Designing a minibinder against a bacterial acyl-CoA thioesterase

This site on a bacterial acyl-CoA thioesterase poses a mixed chemical problem. Greasy side chains lie beside both positive and negative charges, and an exposed strand offers backbone groups for hydrogen bonding. A binder has to cover the nonpolar surface while finding partners for the polar groups it takes out of water.

The target sequence is: MHSPIYRRSYRQLVPITVRWGDMDAYGHVNNAMYSRYFETARMKFFESVNIFKYKEGERQAPAIVSATINFRQQVQYPAELEAGIRCVKVGTKSFTVEHHLFRAGTDEVVADGTTVIAWVDYAVGKAVPLPEPLKEVLGSCSR

Our starting 64-residue minibinder is: MSEEERRRRERLLWEMMRFVDENNAGNANYSLLDGDADADDVDDLSPELQALLKEAGRMFDAAQ

Modelled complex:
């Protein structure tokens, strides 16, 4: 019982070119670099949903409150990868994105995971409700 | 407010967000909640995260 993930399941795929400097002394991409690859995809996702358009305060912005990355395969330079990210859950003050990192042009997953993102008022350091229009945009992207 | 000023302020928001997220750069598995990762309600952020968020907010104010 499992649900395979295909690269075509993602509406947005972000190309990632692995750099020689991404490798550590053991000859493969350092595990810390995968969070950077997913960060790139997450920024593109935030741009695509216009994450700041409906903010209800000057210092409202997202913040990561939890994250999980599962490492499936080692990667070596040179490599071309594609990162998919999509919103899979929308709450009152947060939303959850799922992400997968594929070898480019294939369904071969090298890493995957989830990230829970709170909507935060940075002036007070507290999660606050997502603006309703933003919830609607995120919800439309979750299918 | 001019379009240029709006884009500048938005860029500061990106930088404010990045400042906080860098604190856990490279961690493969973490939670900054009081054991609640549910998307329904985010009850309490850790005190460390709250302090870091407020610091980032002050940096945003100083850069404006």
């Amino acid at each position: 019982m499992h649900s395979p993930i295909y690269r075509r399941s993602y509406r947005q795929l972000v190309p990632i070119t692995v750099r020689w400097g991404d490798m550590d002394a053991y000859g493969h991409v350092n595990n810390a670099m995968y969070s950077r690859y997913f960060e790139t995809a997450r920024m593109k996702f935030f741009e695509s949903v216009n994450i700041f358009k409906y903010k209800e305060g000057e210092r409202q912005a997202p913040a990561i409150v939890s994250a999980t990355i599962n490492f499936r395969q080692q990667v070596q330079y040179p490599a071309e990868l594609e990162a998919g990210i999509r919103c899979v859950k929308v709450g009152t003050k947060s939303f959850t994105v799922e992400h997968h990192l594929f070898r480019a042009g294939t369904d071969e997953v090298v890493a995957d995971g989830t990230t829970v993102i709170a909507w935060v008022d940075y002036a007070v350091g507290k999660a606050v409700p997502l603006p309703e229009p933003l919830k609607e945009v995120l919800g439309s992207c979750s299918r | 407010m001019s379009e240029e000023e709006r884009r500048r302020r938005e860029r500061l928001l990106w930088e404010m967000m990045r400042f906080v997220d860098e604190n856990n750069a490279g961690n493969a598995n973490y939670s900054l909640l009081d054991g609640d990762a549910d998307a329904d309600d985010v009850d309490d952020l850790s005190p460390e995260l709250q302090a870091l968020l407020k610091e980032a907010g002050r940096m945003f104010d100083a850069a404006q």

The binder's first helix lays W14 and M17 against target M43 and F46. Its middle segment runs along the target strand from V65 to I69, and its second helix rests by the target loop around Y122. Each round makes substitutions in the working design, the best binder so far. All structures, and all verdicts on whether binding rises, falls or holds, come from computation rather than measurement.

1. Are K to R at position 54 and Q to L at position 64 predicted to be deleterious to binding? No, they come out advantageous. In the second helix, R54 keeps the lysine's contact with target V124 and adds a hydrogen bond to its backbone. That may explain the gain, since the binder's last residue only grazes the target either way, though neither substitution is tested alone. Binder D21 loses its hydrogen bond to target I64. Both substitutions enter the working design.

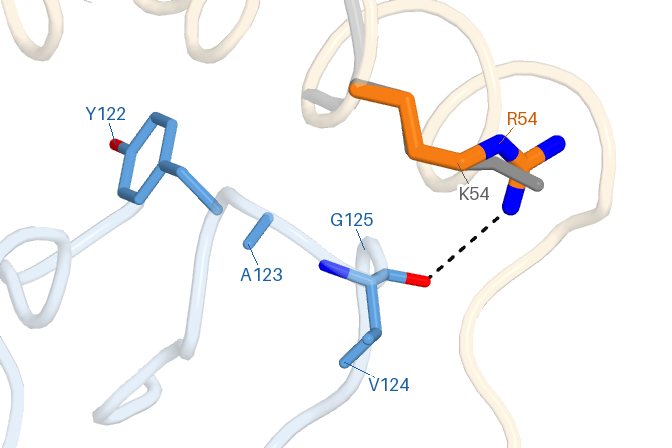
K to R at position 54 is shown with the old side chain in gray, the new one in orange, and target Y122, A123, V124 and G125 in blue. These views use one predicted model apiece and draw its polar contacts as dashes; some don't hold up in repeat predictions, and the text doesn't count them.

2. Compared with the working design, do L to Y at position 53 and D to W at position 61 improve modelled binding? No, it declines sharply. Both sit in the second helix. Y53 adds target A63 to the leucine's contacts, while W61 lies against target E58 and R59 but forfeits the aspartate's salt bridge to R59. Extra bulk may be poor compensation for a lost charge pair.

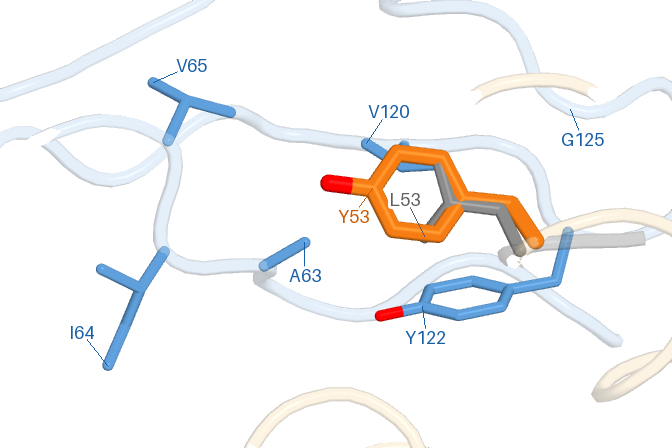
L to Y at position 53 appears among target A63, V120, Y122 and G125.

3. Might D to Q at position 43 and Q to Y at position 50 make a weaker predicted binder? Yes, much weaker. The neutral glutamine loses the salt bridge from the binder's loop to target K93, while Y50 settles against target G125. Binder G26 and A28 also lose backbone hydrogen bonds, so the cost may extend beyond the missing charge.

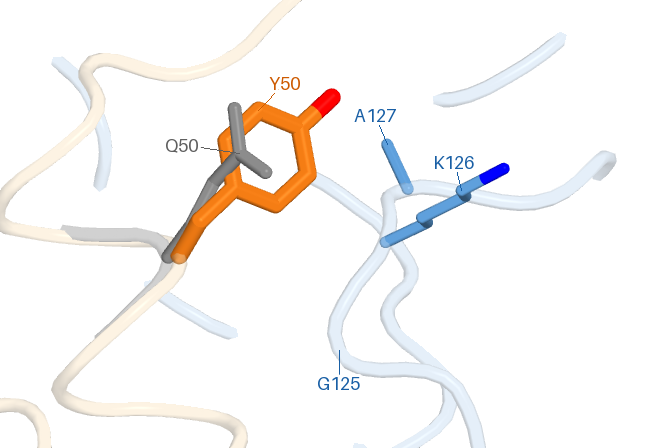
Q to Y at position 50 is drawn beside target G125, K126 and A127.

4. Do D to Y at position 21 and A to I at position 28 confer improved recognition in the model? No, predicted recognition worsens greatly. Y21, in the first helix, gains contact with target E39 and a hydrogen bond to the backbone of target S35. In the loop, I28 still meets target F71 but loses alanine's backbone bond to target I69, perhaps because a larger side chain fits awkwardly here.

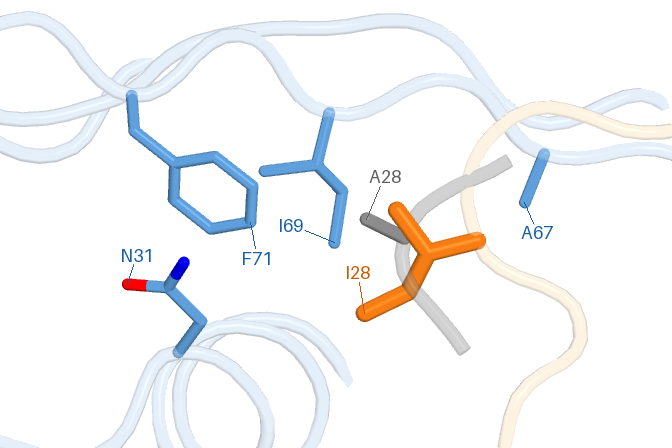
A to I at position 28 is shown with target N31, A67, I69 and F71.

5. Is the variant with R to H at position 9 and L to Y at position 53 an improvement? No, it is predicted to be a large step backward. The shorter, mostly neutral histidine gives up the first helix's salt bridge to target E58, and Y53 again reaches target A63. Both poor results with Y53 also remove a salt bridge, so we cannot separate the tyrosine's effect.

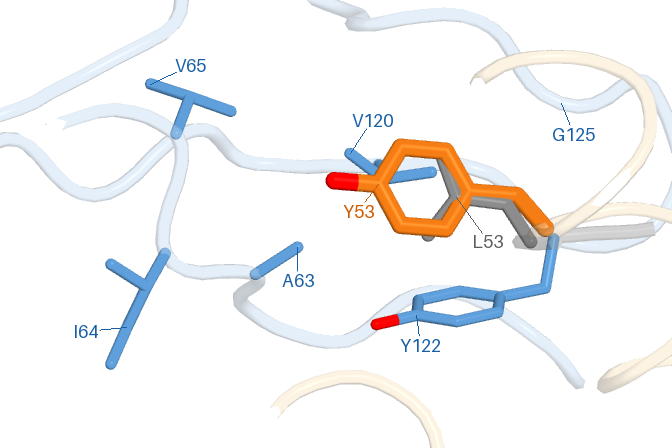
L to Y at position 53 is seen against target A63, V120, Y122 and G125.

6. Are D to Y at position 21 and A to L at position 28 deleterious to computed binding? Yes, severely. Y21 again adds contact with target E39. L28 spreads onto target N31 and A32 but, like isoleucine, loses the backbone bond to target I69. Crowding of the loop is plausible, although Y21 is present both times and may share the blame.

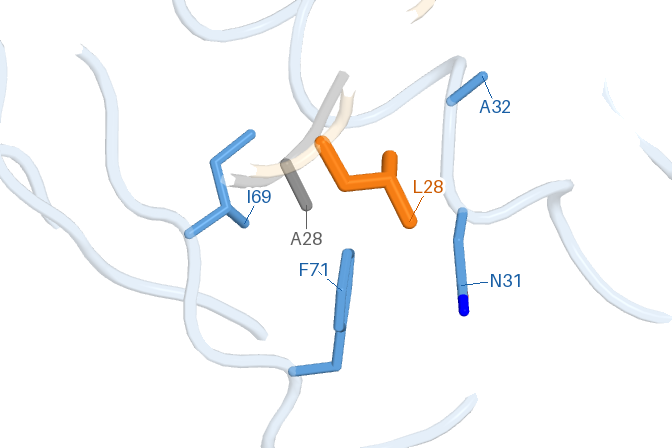
A to L at position 28 appears with target N31, A32, I69 and F71.

7. Against the working design, does the version with L to F at position 49 and G to A at position 57 show better predicted binding? Yes, it improves. F49, like the leucine, only brushes the target strand. A57 rests on target Y122 and A123, where glycine made little contact, and binder R54 gains a backbone bond with that tyrosine. Alanine may fill a small gap and steady the second helix, though its contribution is not isolated. Both substitutions are carried forward.

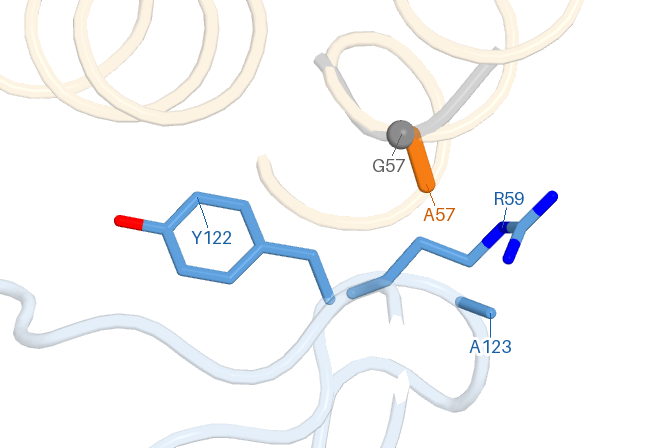
G to A at position 57 is drawn with target R59, Y122 and A123.

8. Would you expect D to E at position 21 and E to R at position 22 to weaken the binder? The prediction is indeed for weaker binding. E21 reaches a salt bridge with target R42 but also approaches the negative target E39. Position 22 swaps its salt bridge with target R36 for one with E39, leaving two arginines close together. Each new attraction seems to bring a repulsion with it.

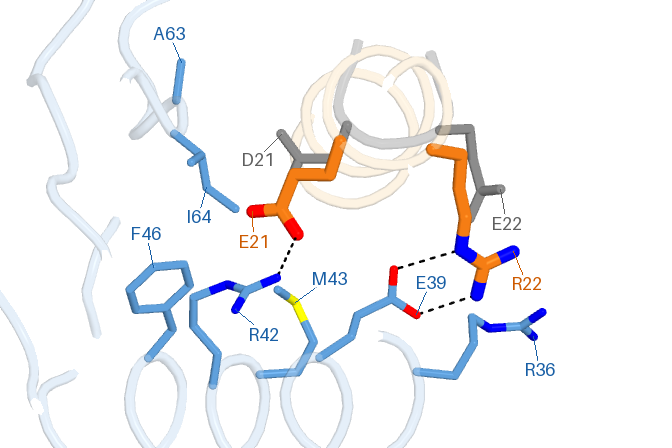
D to E at position 21 and E to R at position 22 are shown near target R36, E39 and R42.

9. Do M to E at position 16 and Y to H at position 30 confer better modelled recognition? No, it becomes far worse. E16 forms a salt bridge with target R59, which methionine simply leaned on. H30, however, loses the tyrosine's contacts with target I64 and A67, backbone bond included, and binder A28 lets go of target I69 and F71. The strand pairing appears to come undone.

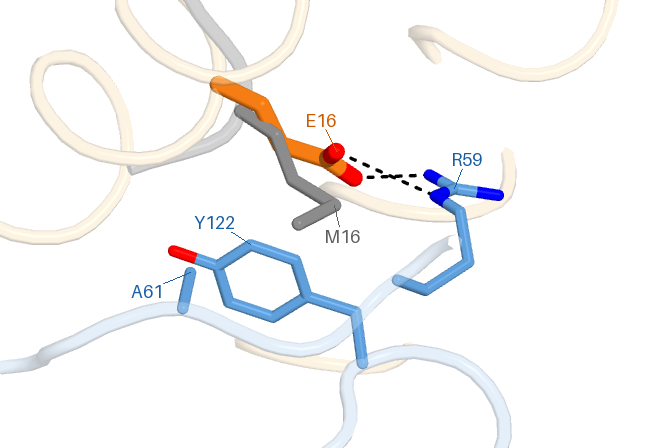
M to E at position 16 appears beside target R59, A61 and Y122.

10. Does the variant with L to P at position 32 and Q to E at position 50 improve on the working design? No, it is a predicted step backward. Proline has no backbone NH to donate, and the loop's hydrogen bond with target V65 disappears, as does binder A28's with target I69. These losses probably outweigh the new salt bridge from E50 to target K126.

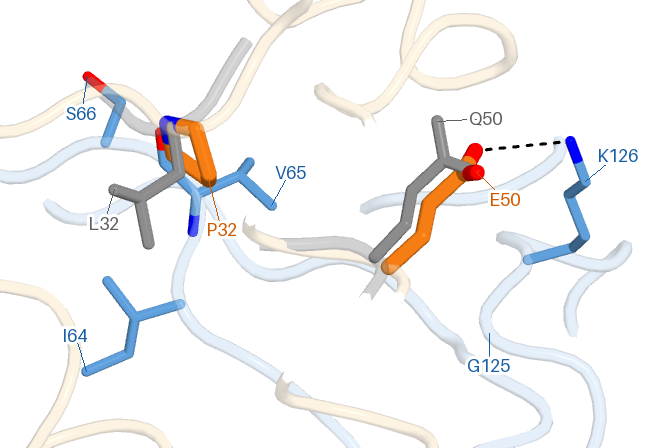
L to P at position 32 and Q to E at position 50 are drawn with target V65, G125 and K126.

11. Are E to Y at position 22 and F to L at position 60 expected to harm binding? Yes, predicted binding suffers badly. Y22 merely skims target R36, where glutamate made a salt bridge, and binder R9 loses its bridge to target E58. Since L60 keeps the phenylalanine's contact with target R59, the lost charge pairs are the likelier cause.

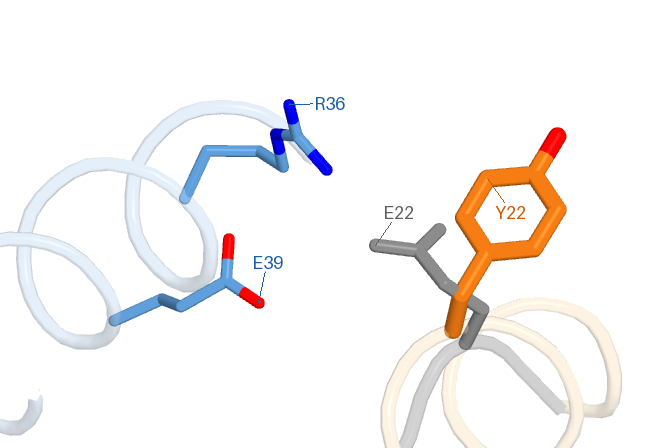
E to Y at position 22 is shown with target R36 and E39.

12. Relative to the working design, do N to S at position 29 and Y to I at position 30 improve computed binding? No, it declines. Position 29 hardly meets the target in either form. I30, like histidine earlier, holds no steady contact, and binder A28 again loses its grip. Tyrosine may be what seats this short strand against target I64 and A67.

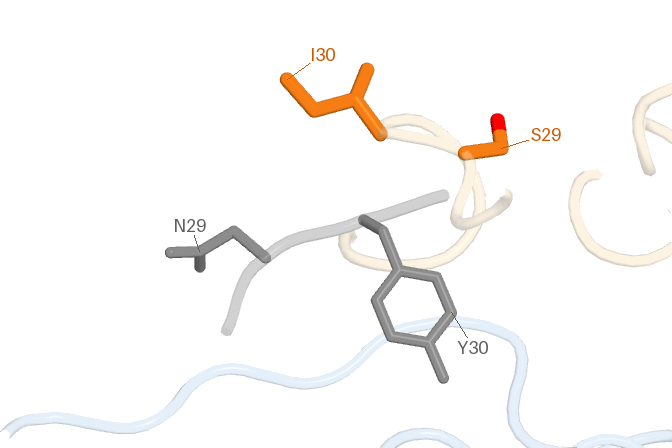
Y to I at position 30 and N to S at position 29 are shown with the old binder laid onto the new pose and no target residue near enough to draw.

13. Might L to F at position 13 and A to W at position 28 give a weaker binder in the model? Yes, far weaker. F13 adds target R59 to the leucine's contacts, while binder M16 loses that partner. W28 touches more of the target than alanine and even keeps the backbone bond to target I69. The contacts do not readily explain so large a drop, and preserving that bond is evidently not enough.

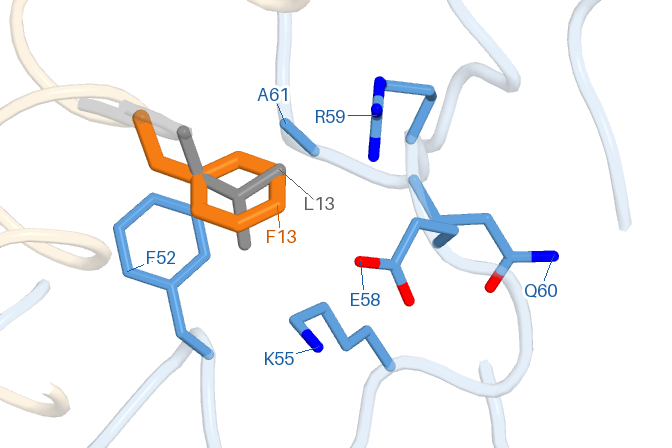
L to F at position 13 appears among target F52, K55 and R59.

14. Do D to E at position 21 and F to I at position 60 confer improved predicted recognition? No, it is essentially unaffected, and the working design stays. E21 again pairs with target R42 while nearing target E39, effects that may cancel, and I60 retains contact with target R59. This points to R22 as the likelier culprit in round 8.

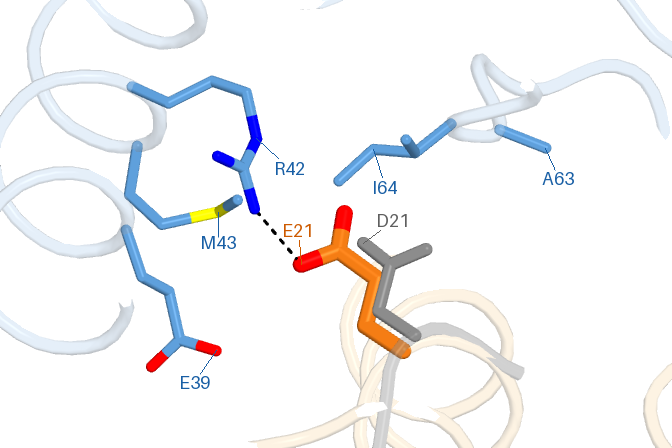
D to E at position 21 is drawn near target E39, R42 and I64.

15. Is the variant with E to P at position 10 and E to M at position 22 an improvement? No, the model makes it a major setback. P10 loses the glutamate's contact with target F52 and may distort the first helix. M22 cannot keep the salt bridge with target R36, a loss shared with arginine and tyrosine at this position.

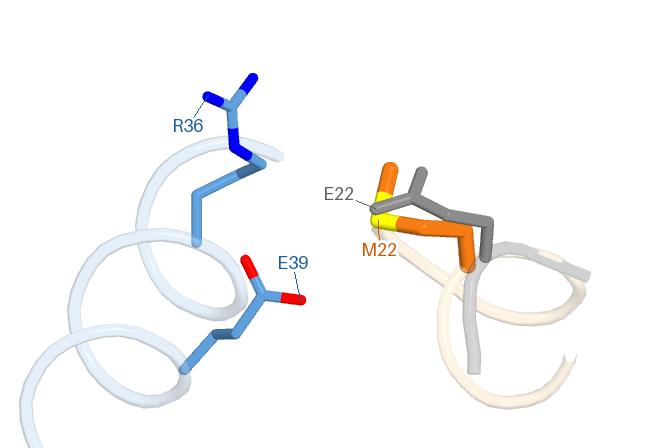
E to M at position 22 is seen beside target R36 and E39.

16. Are A to M at position 25 and A to L at position 56 deleterious to modelled binding? Yes, strongly. From the loop, M25 settles onto target S35, R36 and E39, where alanine made little contact. Yet L56 engages target Y122 less than alanine did, and binder V20 loses that ring too. The larger residue may disturb how both helices close around it.

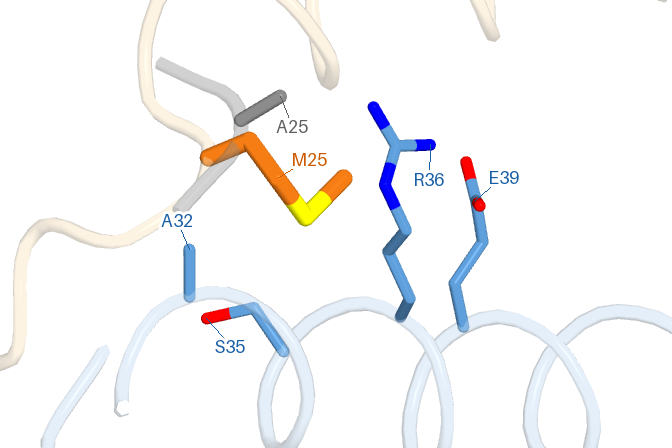
A to M at position 25 is shown with target A32, S35, R36 and E39.

17. Compared with the working design, do R to W at position 54 and D to W at position 61 improve predicted binding? No, it falls steeply. The variant cannot be placed reliably on the target, so its contacts are unknown. We can only suspect the loss of arginine's hydrogen bond to target V124 and aspartate's salt bridge with target R59.

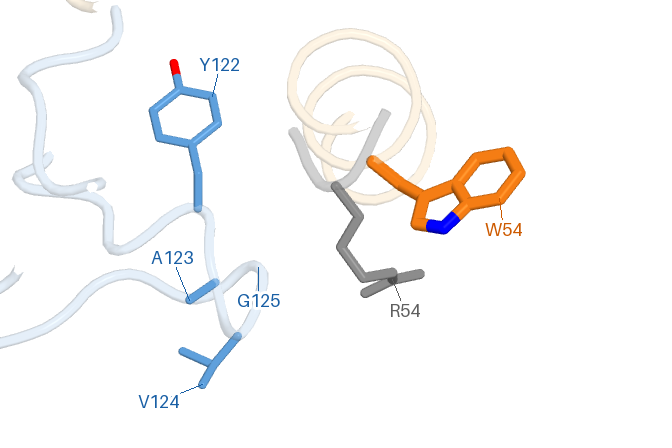
R to W at position 54 appears with target Y122, A123, V124 and G125.

18. Would E to Y at position 10 and L to Q at position 13 make this a weaker binder by computation? Yes, it comes out weaker. Y10 keeps only a glancing contact with target F52. Q13 stays on target F52 and K55 and adds a hydrogen bond to the backbone of target E58, but a polar amide may suit that aromatic neighbour poorly. Binder E22 also loses its bridge to target R36.

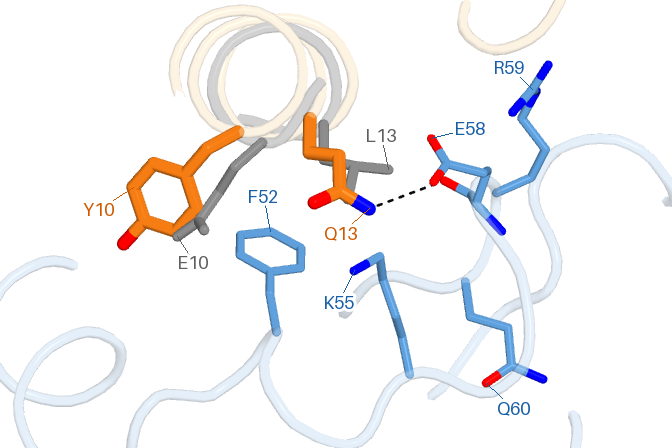
L to Q at position 13 and E to Y at position 10 are drawn near target F52, K55 and E58.

19. Do N to Y at position 29 and A to M at position 57 confer improved recognition in the model? No, predicted recognition is much worse, and no trustworthy pose emerges to explain why. Methionine may be too long for the space alanine fills against target Y122 and A123, but tyrosine could also upset the strand, where asparagine only grazed target A67 and T68.

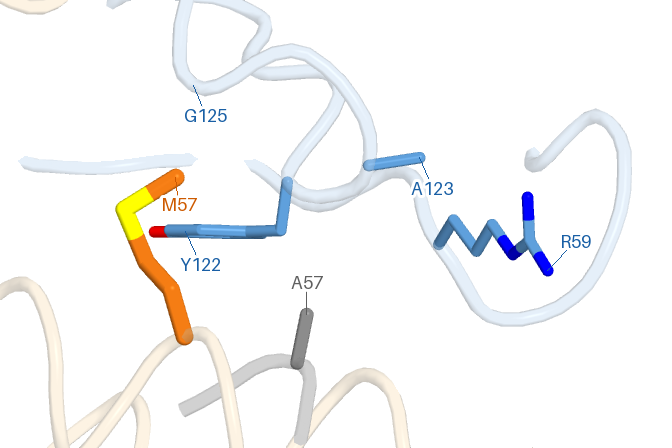
A to M at position 57 is shown beside target R59, Y122, A123 and G125.

The best design overall is that of round 7, predicted to bind better than the start and with a confidently modelled interface. It carries L to F at position 49, K to R at position 54, G to A at position 57 and Q to L at position 64.

Its sequence is: MSEEERRRRERLLWEMMRFVDENNAGNANYSLLDGDADADDVDDLSPEFQALLREAARMFDAAL

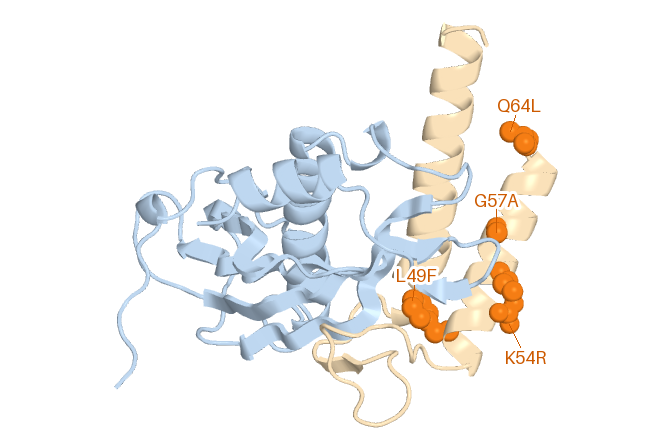
The whole final complex shows the target in pale blue and the binder in pale orange, with side chains that differ from the start as orange spheres.

So what does this target want? Because substitutions come in pairs, the lessons are inferences. On the binder's first helix, the predictions favor nonpolar L13, W14 and M17 over the patch formed by target M43, F46 and F52. In the middle, they favor a small A28, a tyrosine at position 30 and a free backbone NH at position 32, pairing with target I69, A67 and V65. Around target Y122, they favor the binder's L53 and compact A56 and A57, with R54 bonding to the loop's backbone. Binder R9, E22, D43 and D61 supply charges complementary to target E58, R36, K93 and R59, respectively.

The predictions disfavor removing those charge pairs, putting proline into the first helix or the paired segment, and enlarging the interface alanines. Conservative substitutions at binder positions 21 and 60 appear tolerated, but added contact seems a poor trade for an existing backbone bond or salt bridge.